# Side-chain replacements in a minibinder against a bacterial plasmid stabilization protein

The target, a bacterial plasmid stabilization protein: MSKLIPSKKFLEDIEVFRTNQVLRKKIANALNLLEKNPLHPGLNLERIVNDPTAWSVRVDRRYRISFDLANILPSGSPDWSADVLLLRVLDHDDLYKHPR

The starting binder: NENLNPEDEEDEEELEELRRRMSPEEAANYDFWVLFLDLAADPPPDRAAARRAYERKLAGAATPEQASTYQQLIEYLDQ

Co-folded model of the target and the binder:
């Protein structure tokens, strides 16, 4: 079971959403799913091509969460038994430009 | 503008339905993240202040679930 560790920037991104509790609930749902089943189809897990170790999951139509993996398996797949560093939560276009 | 369109109201209704269908374990974990993000959205001014605030809340927790949430928040600060 992996542990999700919020980074400083992730927490700063959450502060931007101070007045949008619905979005924070959607983020909570995405984090809950990520912990239980990172391959859940609703997460739309994707590797971020311009970052060596970052991946993204879907929050809703607009927003994504990026995260960094402590370990990658020899197959190239994420090691879901290792910790996950939560990097950013941004609009889709911004996230792929600034995944960390 | 953080006040988005009516789509957020529809999404909130869907989240409420999803929450009702979760197992007790899933719902507790979802509720933990909701509280965690609510506190993170308006944090105390620094880590030491945040720790003191969460320790105070832990001491006053009304339920085991609240206590567990505040303990986990303190643990996240230490990482």
């Amino acid at each position: 079971m992996s542990k999700l560790i919020p980074s400083k920037k992730f927490l700063e991104d959450i502060e931007v959403f101070r007045t949008n509790q619905v979005l924070r609930k959607k983020i909570a749902n995405a984090l809950n799913l990520l912990e239980k089943n990172p391959l859940h189809p609703g997460l739309n897990l994707e590797r971020i091509v311009n970052d060596p170790t970052a991946w993204s999951v879907r929050v809703d139509r607009r927003y994504r969460i990026s995260f960094d993996l402590a370990n990658i398996l020899p197959s190239g797949s994420p090691d879901w038994s290792a910790d996950v560093l939560l990097l950013r939560v941004l609009d889709h276009d911004d996230l792929y430009k600034h995944p960390r | 503008n953080e006040n988005l369109n009516p789509e957020d109201e529809e999404d909130e209704e869907e989240l409420e339905e999803l929450r009702r269908r979760m197992s007790p374990e899933e719902a507790a974990n979802y509720d933990f993240w909701v509280l965690f993000l609510d506190l993170a959205a308006d944090p105390p001014p620094d880590r030491a202040a945040a720790r003191r605030a969460y320790e105070r809340k832990l001491a006053g927790a009304a339920t085991p679930e609240q206590a567990s949430t505040y303990q986990q928040l303190i643990e996240y600060l230490d990482q």

Every structure and outcome described here was computed, and none was measured in an experiment.

## The binder's ends and the rim of the interface

The first variant changed binder tyrosine 76 to isoleucine and glutamine 79 to valine. It was predicted to bind about as well as the parent sequence, meaning the best design so far, which therefore stayed in place. In helix 4, Ile76 kept the tyrosine's contact with target Pro6 and added target Leu11, while Val79 gave up a glancing contact with target Lys3 and Ile5.

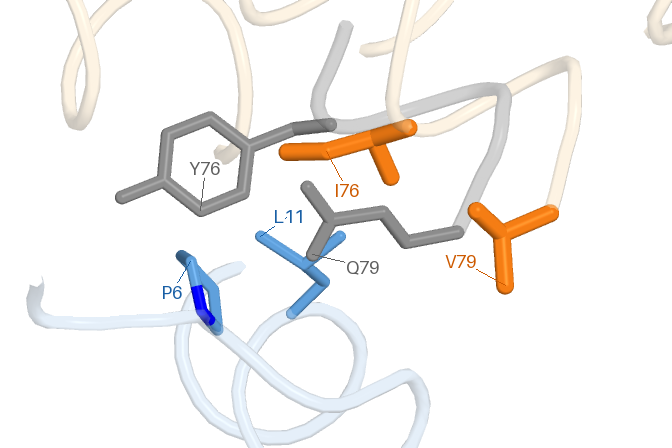
Tyrosine 76 to isoleucine and glutamine 79 to valine near target Pro6 and Leu11, with old side chains in gray overlaid on the new pose, new ones in orange and target residues in blue. Only one of the repeated predictions is pictured each time, with dashes for its possible hydrogen bonds; only those that persist from model to model count as bonds in the text.

When glutamate 2 to glutamine and glutamine 72 to histidine were set against the parent sequence, predicted binding was indistinguishable. Binder Glu2 had hydrogen-bonded to target Thr19, whereas Gln2 found no lasting partner, and neither residue at position 72 engaged the target. An exposed hydrogen bond competes with water, which may be why this one seemed dispensable.

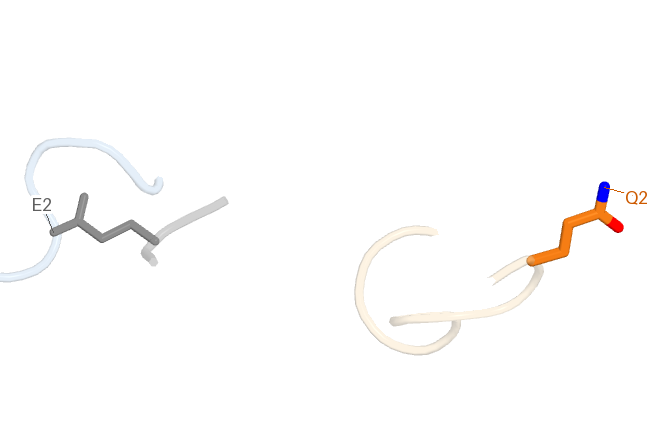
Glutamate 2 to glutamine, overlaid on the new pose, with no target residue near enough to draw.

Paired instead with leucine 4 to isoleucine, glutamate 2 to glutamine again performed on par with the parent sequence in the prediction. The bond to target Thr19 disappeared once more, and binder position 4 had no settled contact with either side chain.

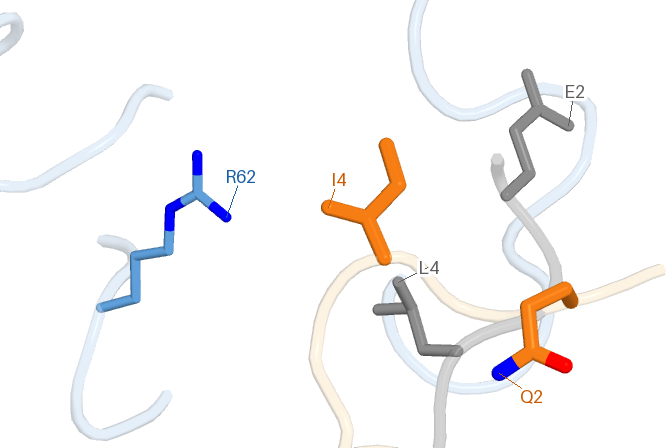
Glutamate 2 to glutamine and leucine 4 to isoleucine, overlaid on the new pose, with target Arg62.

Leucine 4 to methionine with glutamate 26 to valine was neutral for predicted binding. Binder Met4 just reached target Val22. In helix 2, Glu26 had rested against target Lys36, while the shorter Val26 only grazed target Asn32. None of the replacements so far was carried forward.

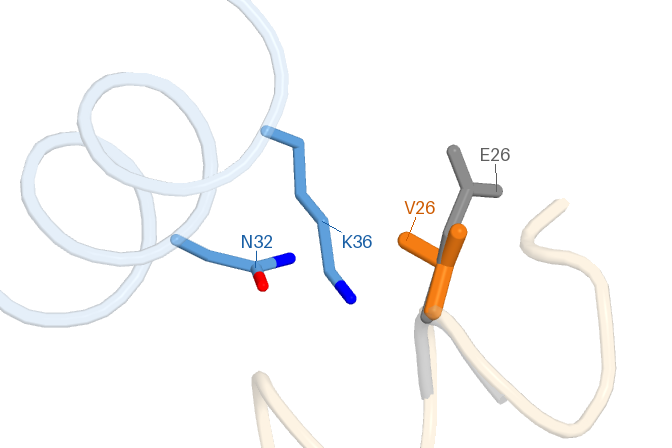
Glutamate 26 to valine, with target Asn32 and Lys36.

## Helix 1 and the target's lysines

With glutamate 12 to leucine and glutamine 72 to phenylalanine in place, the binder was predicted to bind better, and this became the parent sequence. Binder Glu12 had lain against target Val22 and formed a salt bridge with target Lys25; Leu12 only brushed them. Phe72 settled against target Pro6, where the glutamine had made no stable contact.

Elsewhere, salt bridges from binder Glu7 to target Arg61 and from binder Asp8 to target Lys26 disappeared, as did a close approach of like charges between binder Asp11 and target Asp60. Relief of that repulsion or the new packing could have helped, but the pair did not separate the two replacements.

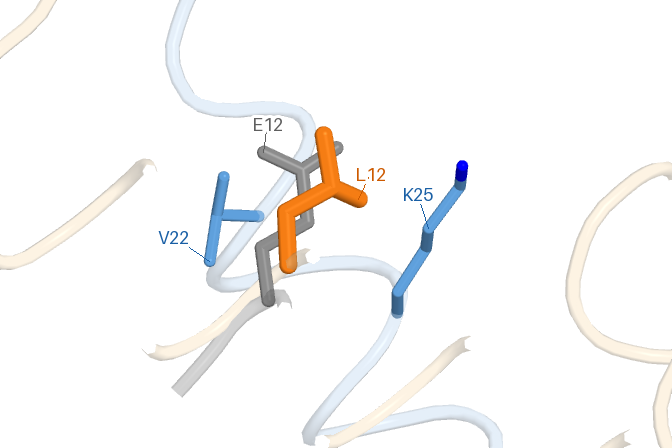
Glutamate 12 to leucine, with target Val22 and Lys25.

Leucine 12 to aspartate with phenylalanine 72 to histidine gave computed binding inferior to that of the new parent sequence. Asp12 restored the packing on target Val22 and the salt bridge to target Lys25, while His72 let go of target Pro6 and binder Tyr76 lost target Leu11. Polar contacts also appeared with target Arg61, Gln21 and Lys3, so additional salt bridges and hydrogen bonds did not guarantee a better design.

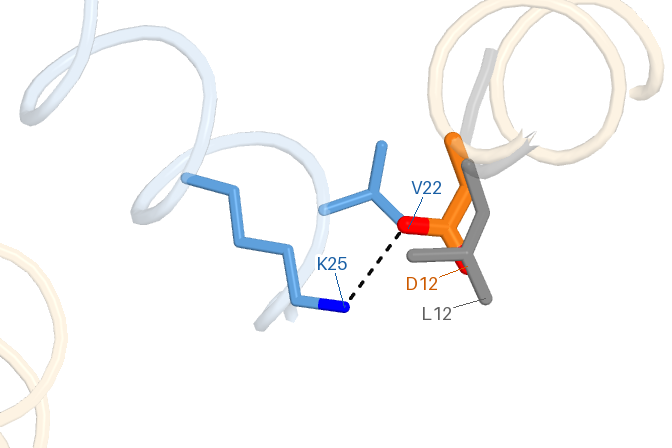
Leucine 12 to aspartate, with target Val22 and Lys25.

Leucine 15 to aspartate, made alone, performed worse than the parent sequence in the prediction. Binder Leu15 had spanned target Lys25, Lys26 and Asn29, but Asp15 scarcely reached Lys25, and a new contact between binder Leu18 and target Asn29 did not compensate. Lysine carries a long hydrocarbon stem beneath its charge, and covering those stems probably mattered more here than offering an opposite charge.

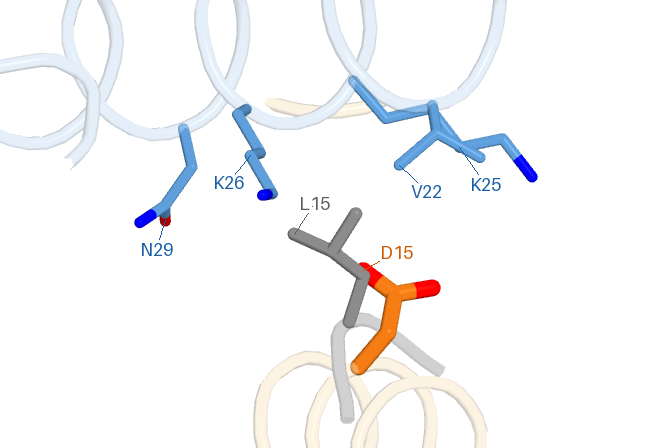
Leucine 15 to aspartate, with target Val22, Lys25, Lys26 and Asn29.

## Helix 2 and the surrounding helices

Valine 34 to isoleucine with leucine 37 to tyrosine was strongly detrimental to predicted binding. Binder Val34 had touched target Lys25, and Leu37 had nestled among target Ile14, Arg24, Ile27 and Ala28. The variant could not be placed reliably on the target, so its contacts were unknown. Tyrosine may have been too large for that mostly nonpolar pocket, although Ile34 could have contributed.

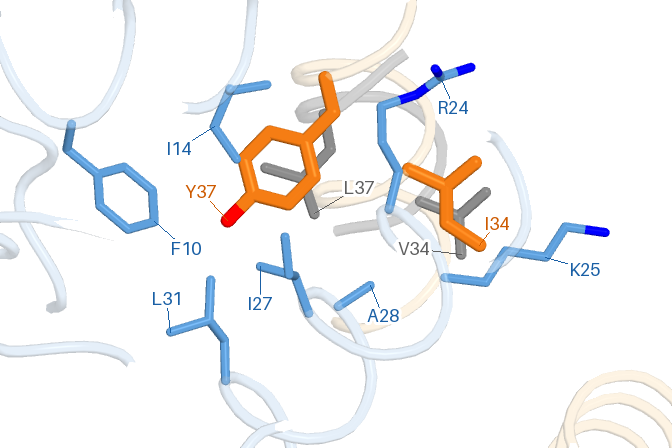
Leucine 37 to tyrosine and valine 34 to isoleucine, with target Phe10, Ile14, Arg24, Lys25, Ile27, Ala28 and Leu31.

Carrying glutamate 26 to aspartate and alanine 41 to leucine, the binder was expected to bind worse. Asp26 preserved the parent sequence's salt bridge to target Lys36 but lost a backbone hydrogen bond to target Asn32. Leu41 kept the alanine's contacts with target Arg18 and Arg24, reached Ile14 and Glu15, and added a backbone hydrogen bond to Arg18. However, binder Asp42 and Pro43 came away from target Arg18 and Glu15, suggesting that the leucine displaced its neighbours.

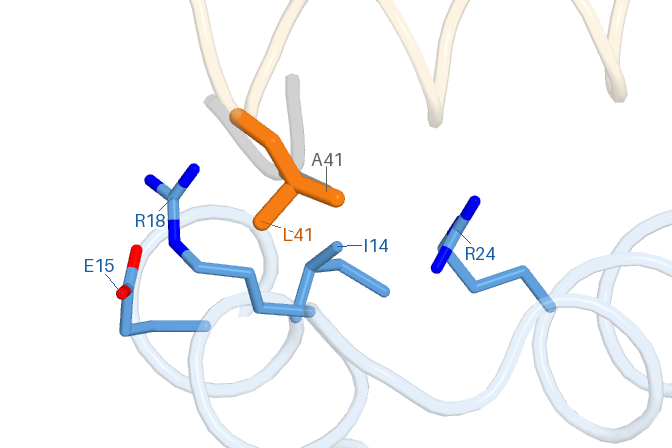
Alanine 41 to leucine, with target Ile14, Glu15, Arg18 and Arg24.

Set against the parent sequence, lysine 57 to alanine gave superior predicted binding and was carried forward. This helix 3 position had no steady contact with the target before or after. Elsewhere, binder Trp33, Ala41 and Thr69 gained packing on target Asn32, Ile14 and Pro6, respectively, while Ala41 left target Arg18 and Pro43 left target Glu15. The benefit was presumably indirect, and the contacts did not establish its cause.

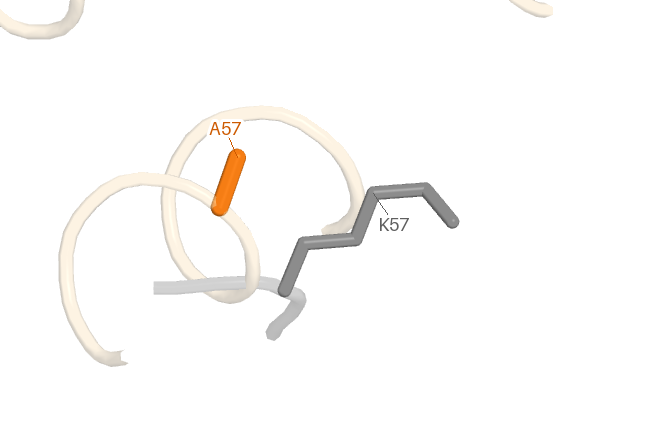
Lysine 57 to alanine, overlaid on the new pose, with no target residue near enough to draw.

Leucine 37 to glutamate with phenylalanine 72 to tyrosine performed far worse than the updated parent sequence in the prediction. Glu37 still sat among target Ile14, Arg24, Ile27 and Ala28, and Tyr72, like Phe72, lay on target Ile5 and Pro6. Binder Glu26 lost its salt bridge to target Lys36, Asp42 its packing on target Arg18, and Tyr76 its hydrogen bond to target Glu15. Burying a carboxylate is costly, making Glu37 the likelier cause even though it occupied the same pocket.

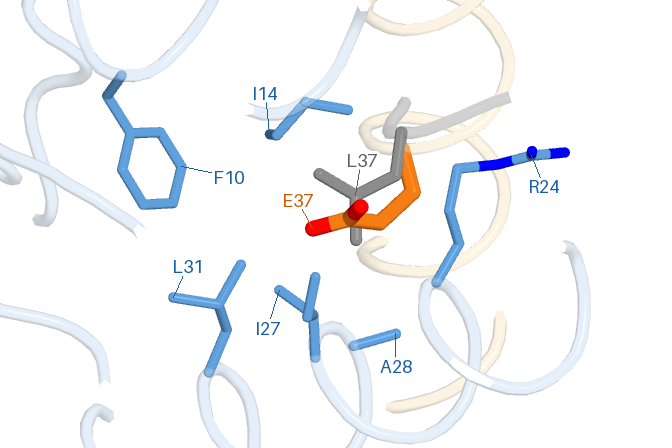
Leucine 37 to glutamate, with target Phe10, Ile14, Arg24, Ile27, Ala28 and Leu31.

Changing binder asparagine 29 to valine and tryptophan 33 to tyrosine was severely detrimental to modelled binding. The asparagine had hydrogen-bonded to target Asn32 and Glu35, whereas valine merely leaned on Asn32. Tyr33 retained the tryptophan's contacts with target Leu4, Ala28, Leu31, Asn32 and Glu35, including the hydrogen bond to Glu35. Hydrogen bonds from binder Glu26 and Tyr76 also vanished. Unsatisfied polar groups, looser filling by the smaller ring, or both could account for the drop.

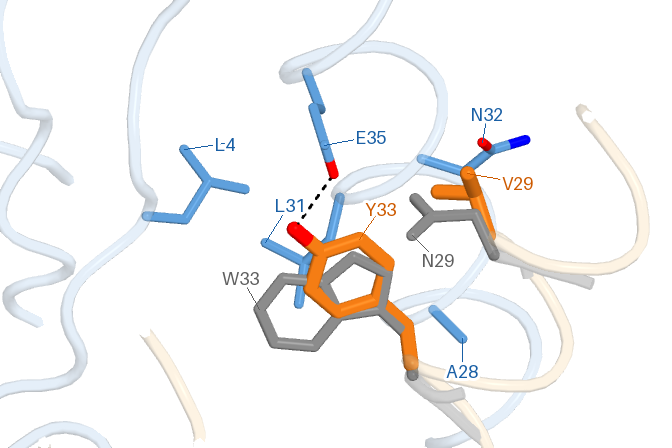
Tryptophan 33 to tyrosine and asparagine 29 to valine, with target Leu4, Ala28, Leu31, Asn32 and Glu35.

With leucine 15 to phenylalanine and alanine 41 to leucine, the binder was predicted to bind far worse. Phe15 still covered target Lys25, Lys26 and Asn29, and Leu41 extended beyond target Ile14 and Arg24 to Glu15 and Arg18. Meanwhile, binder Leu37 lost target Arg24 and Trp33 lost target Asn32, as though the added bulk had shifted helix 2. Both variants containing Leu41 fared poorly, but neither tested it alone.

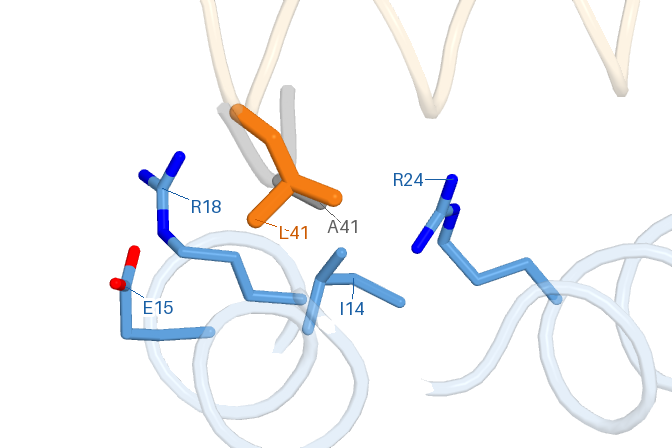
Alanine 41 to leucine, with target Ile14, Glu15, Arg18 and Arg24.

## Charged positions on the periphery

A variant combining aspartate 11 to proline and glutamate 26 to phenylalanine was indistinguishable from the parent sequence in computed binding and was not kept. The binder's salt bridges to target Lys26 and Lys36 were lost. Pro11 only skimmed Lys26, while Phe26 kept the backbone hydrogen bond to target Asn32 and lay across Asn32, Leu33 and Lys36. Either those bridges contributed little or the ring's packing offset their loss.

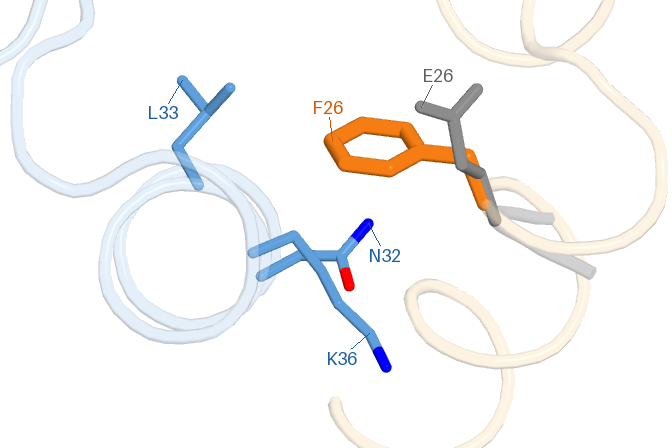
Glutamate 26 to phenylalanine, with target Asn32, Leu33 and Lys36.

Leucine 58 to lysine with glutamate 75 to aspartate performed better in the prediction, and both replacements entered the parent sequence. Neither position, in helices 3 and 4 respectively, held a stable contact with the target before or after. The only contact change was that binder Thr69 left target Pro6, which did not explain the improvement.

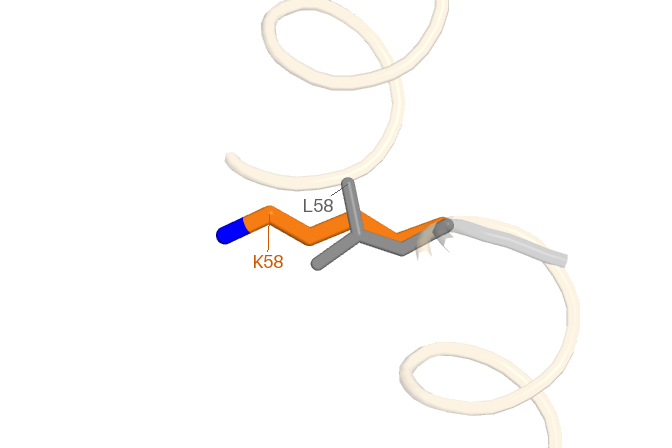
Leucine 58 to lysine, with no target residue near enough to draw.

## Along the target helix from Gln21 to Asn32

Aspartate 8 to tryptophan with valine 34 to tryptophan was detrimental to predicted binding. Binder Trp8 added target Asn20 to an existing contact with Val22, and Trp34 spread from target Lys25 to Gln21 and Arg24. Binder Leu37 lost its contact with Arg24, so the large rings may have gained surface at the expense of the central fit.

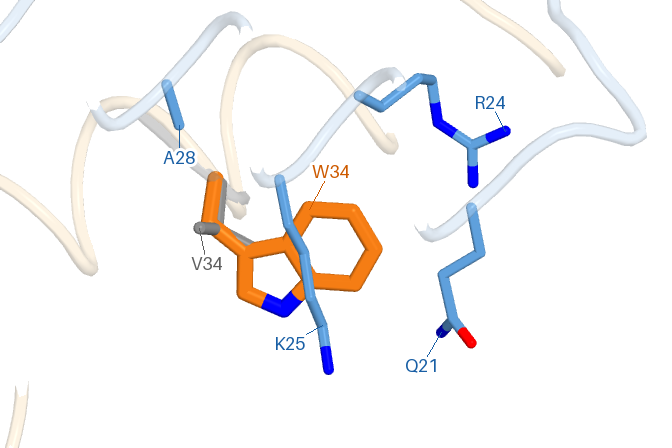
Valine 34 to tryptophan, with target Gln21, Arg24, Lys25 and Ala28.

With tyrosine 30 to phenylalanine and phenylalanine 72 to glutamine, the binder was expected to bind about the same, and the parent sequence stood. Phe30 kept the tyrosine's place on target Ala28 and Asn29, suggesting that the hydroxyl was unnecessary. Gln72 likewise stayed on target Ile5 and Pro6. That tolerance hinted that position 12 mattered more in the earlier replacements at 12 and 72, although the surrounding sequence had since changed.

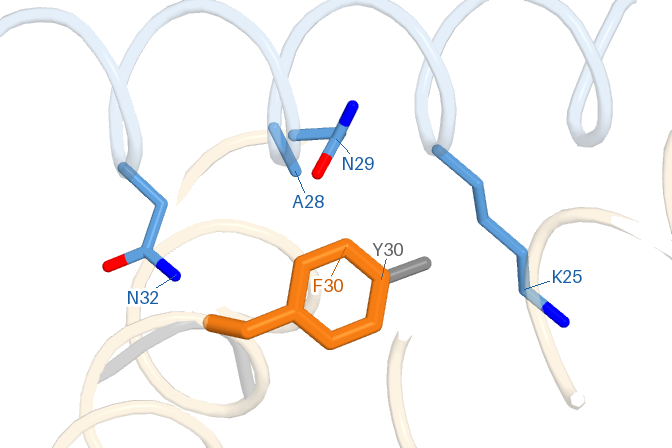
Tyrosine 30 to phenylalanine, with target Lys25, Ala28, Asn29 and Asn32.

Compared with the parent sequence, tyrosine 30 to isoleucine with leucine 73 to methionine showed inferior predicted binding. Ile30 left target Ala28 and Asn29 for Asn32, while Met73 kept the leucine's contact with target Leu11. Binder Val34 came off target Lys25, Tyr76 lost its hydrogen bond to target Glu15, and Asp11 again approached target Asp60. A flat ring at position 30 probably suited this surface better than a branched chain, though an effect of Met73 was not excluded.

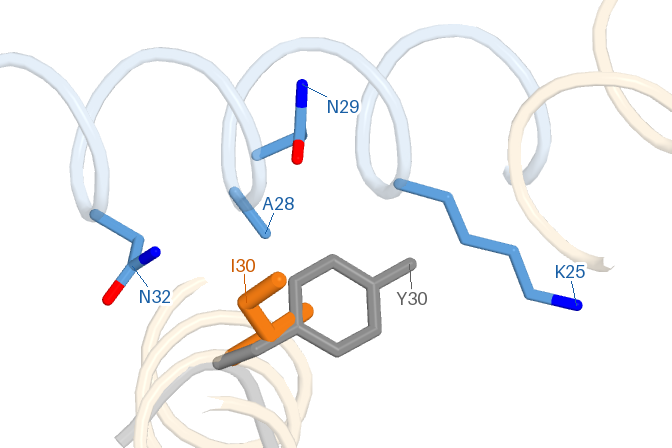
Tyrosine 30 to isoleucine, with target Lys25, Ala28, Asn29 and Asn32.

Glutamate 2 to aspartate performed on par with the parent sequence in the prediction and was not retained. Binder Glu2 had only grazed target Gln21, and the shorter Asp2 had no regular partner, consistent with the earlier tolerance of glutamine here.

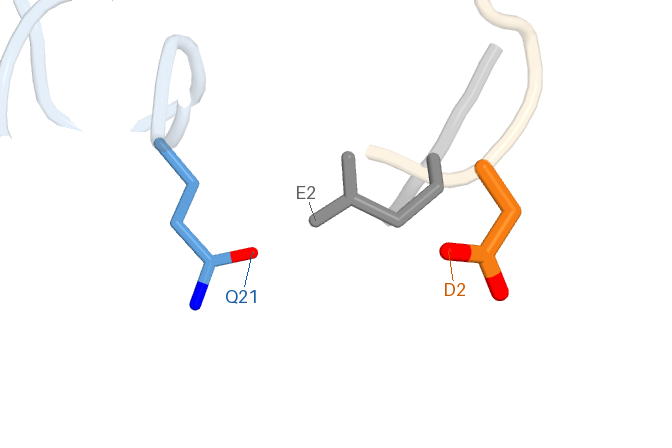
Glutamate 2 to aspartate, with target Gln21.

## The interface as a whole

The best design overall carried glutamate 12 to leucine, lysine 57 to alanine, leucine 58 to lysine, glutamine 72 to phenylalanine and glutamate 75 to aspartate. It ranked far above the start in predicted binding, and its interface was modelled with confidence.

Its sequence: NENLNPEDEEDLEELEELRRRMSPEEAANYDFWVLFLDLAADPPPDRAAARRAYERAKAGAATPEQASTYQFLIDYLDQ

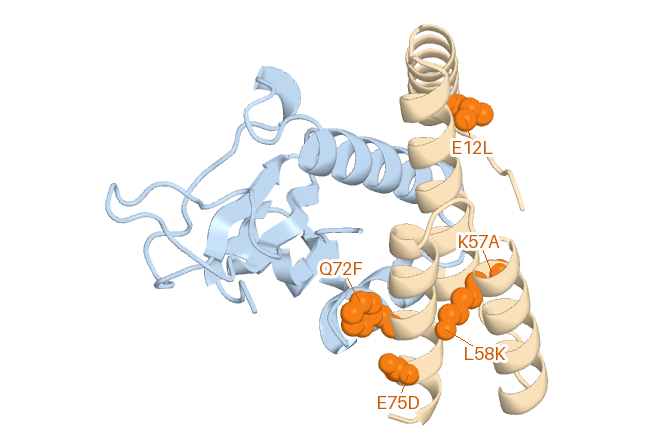
The whole final complex, with the target in pale blue, the binder in pale orange and side chains that differ from the start as orange spheres.

The predictions favored an interface built around binder helix 2, although most of the evidence came from paired replacements. They preferred leucine at 37 in the pocket of target Ile14, Arg24, Ile27 and Ala28, and an aromatic ring at 30 over target Ala28 and Asn29. Binder Trp33 and Asn29 together supplied broad packing and hydrogen bonds around target Asn32 and Glu35, with small side chains favored at 34 and 41. Binder Asp38 and Asp42 formed salt bridges with target Arg24 and Arg18 but were never varied.

On the flanks, the predictions favored leucine at binder position 15 against the target's lysine stems, and probably leucine over an acid at 12. Helix 4 covered target Ile5, Pro6 and Leu11 with some freedom at positions 72 and 76, and binder positions 2, 4, 11 and 26 also tolerated change. Alanine at 57, and lysine at 58 together with aspartate at 75, were favored without steady target contact. The changes to avoid, on these predictions, were an acid at 15 or 37, loss of the ring at 30, replacing Asn29 and Trp33 together, and extra bulk at 34, 37 or 41, even where that bulk touched more of the target.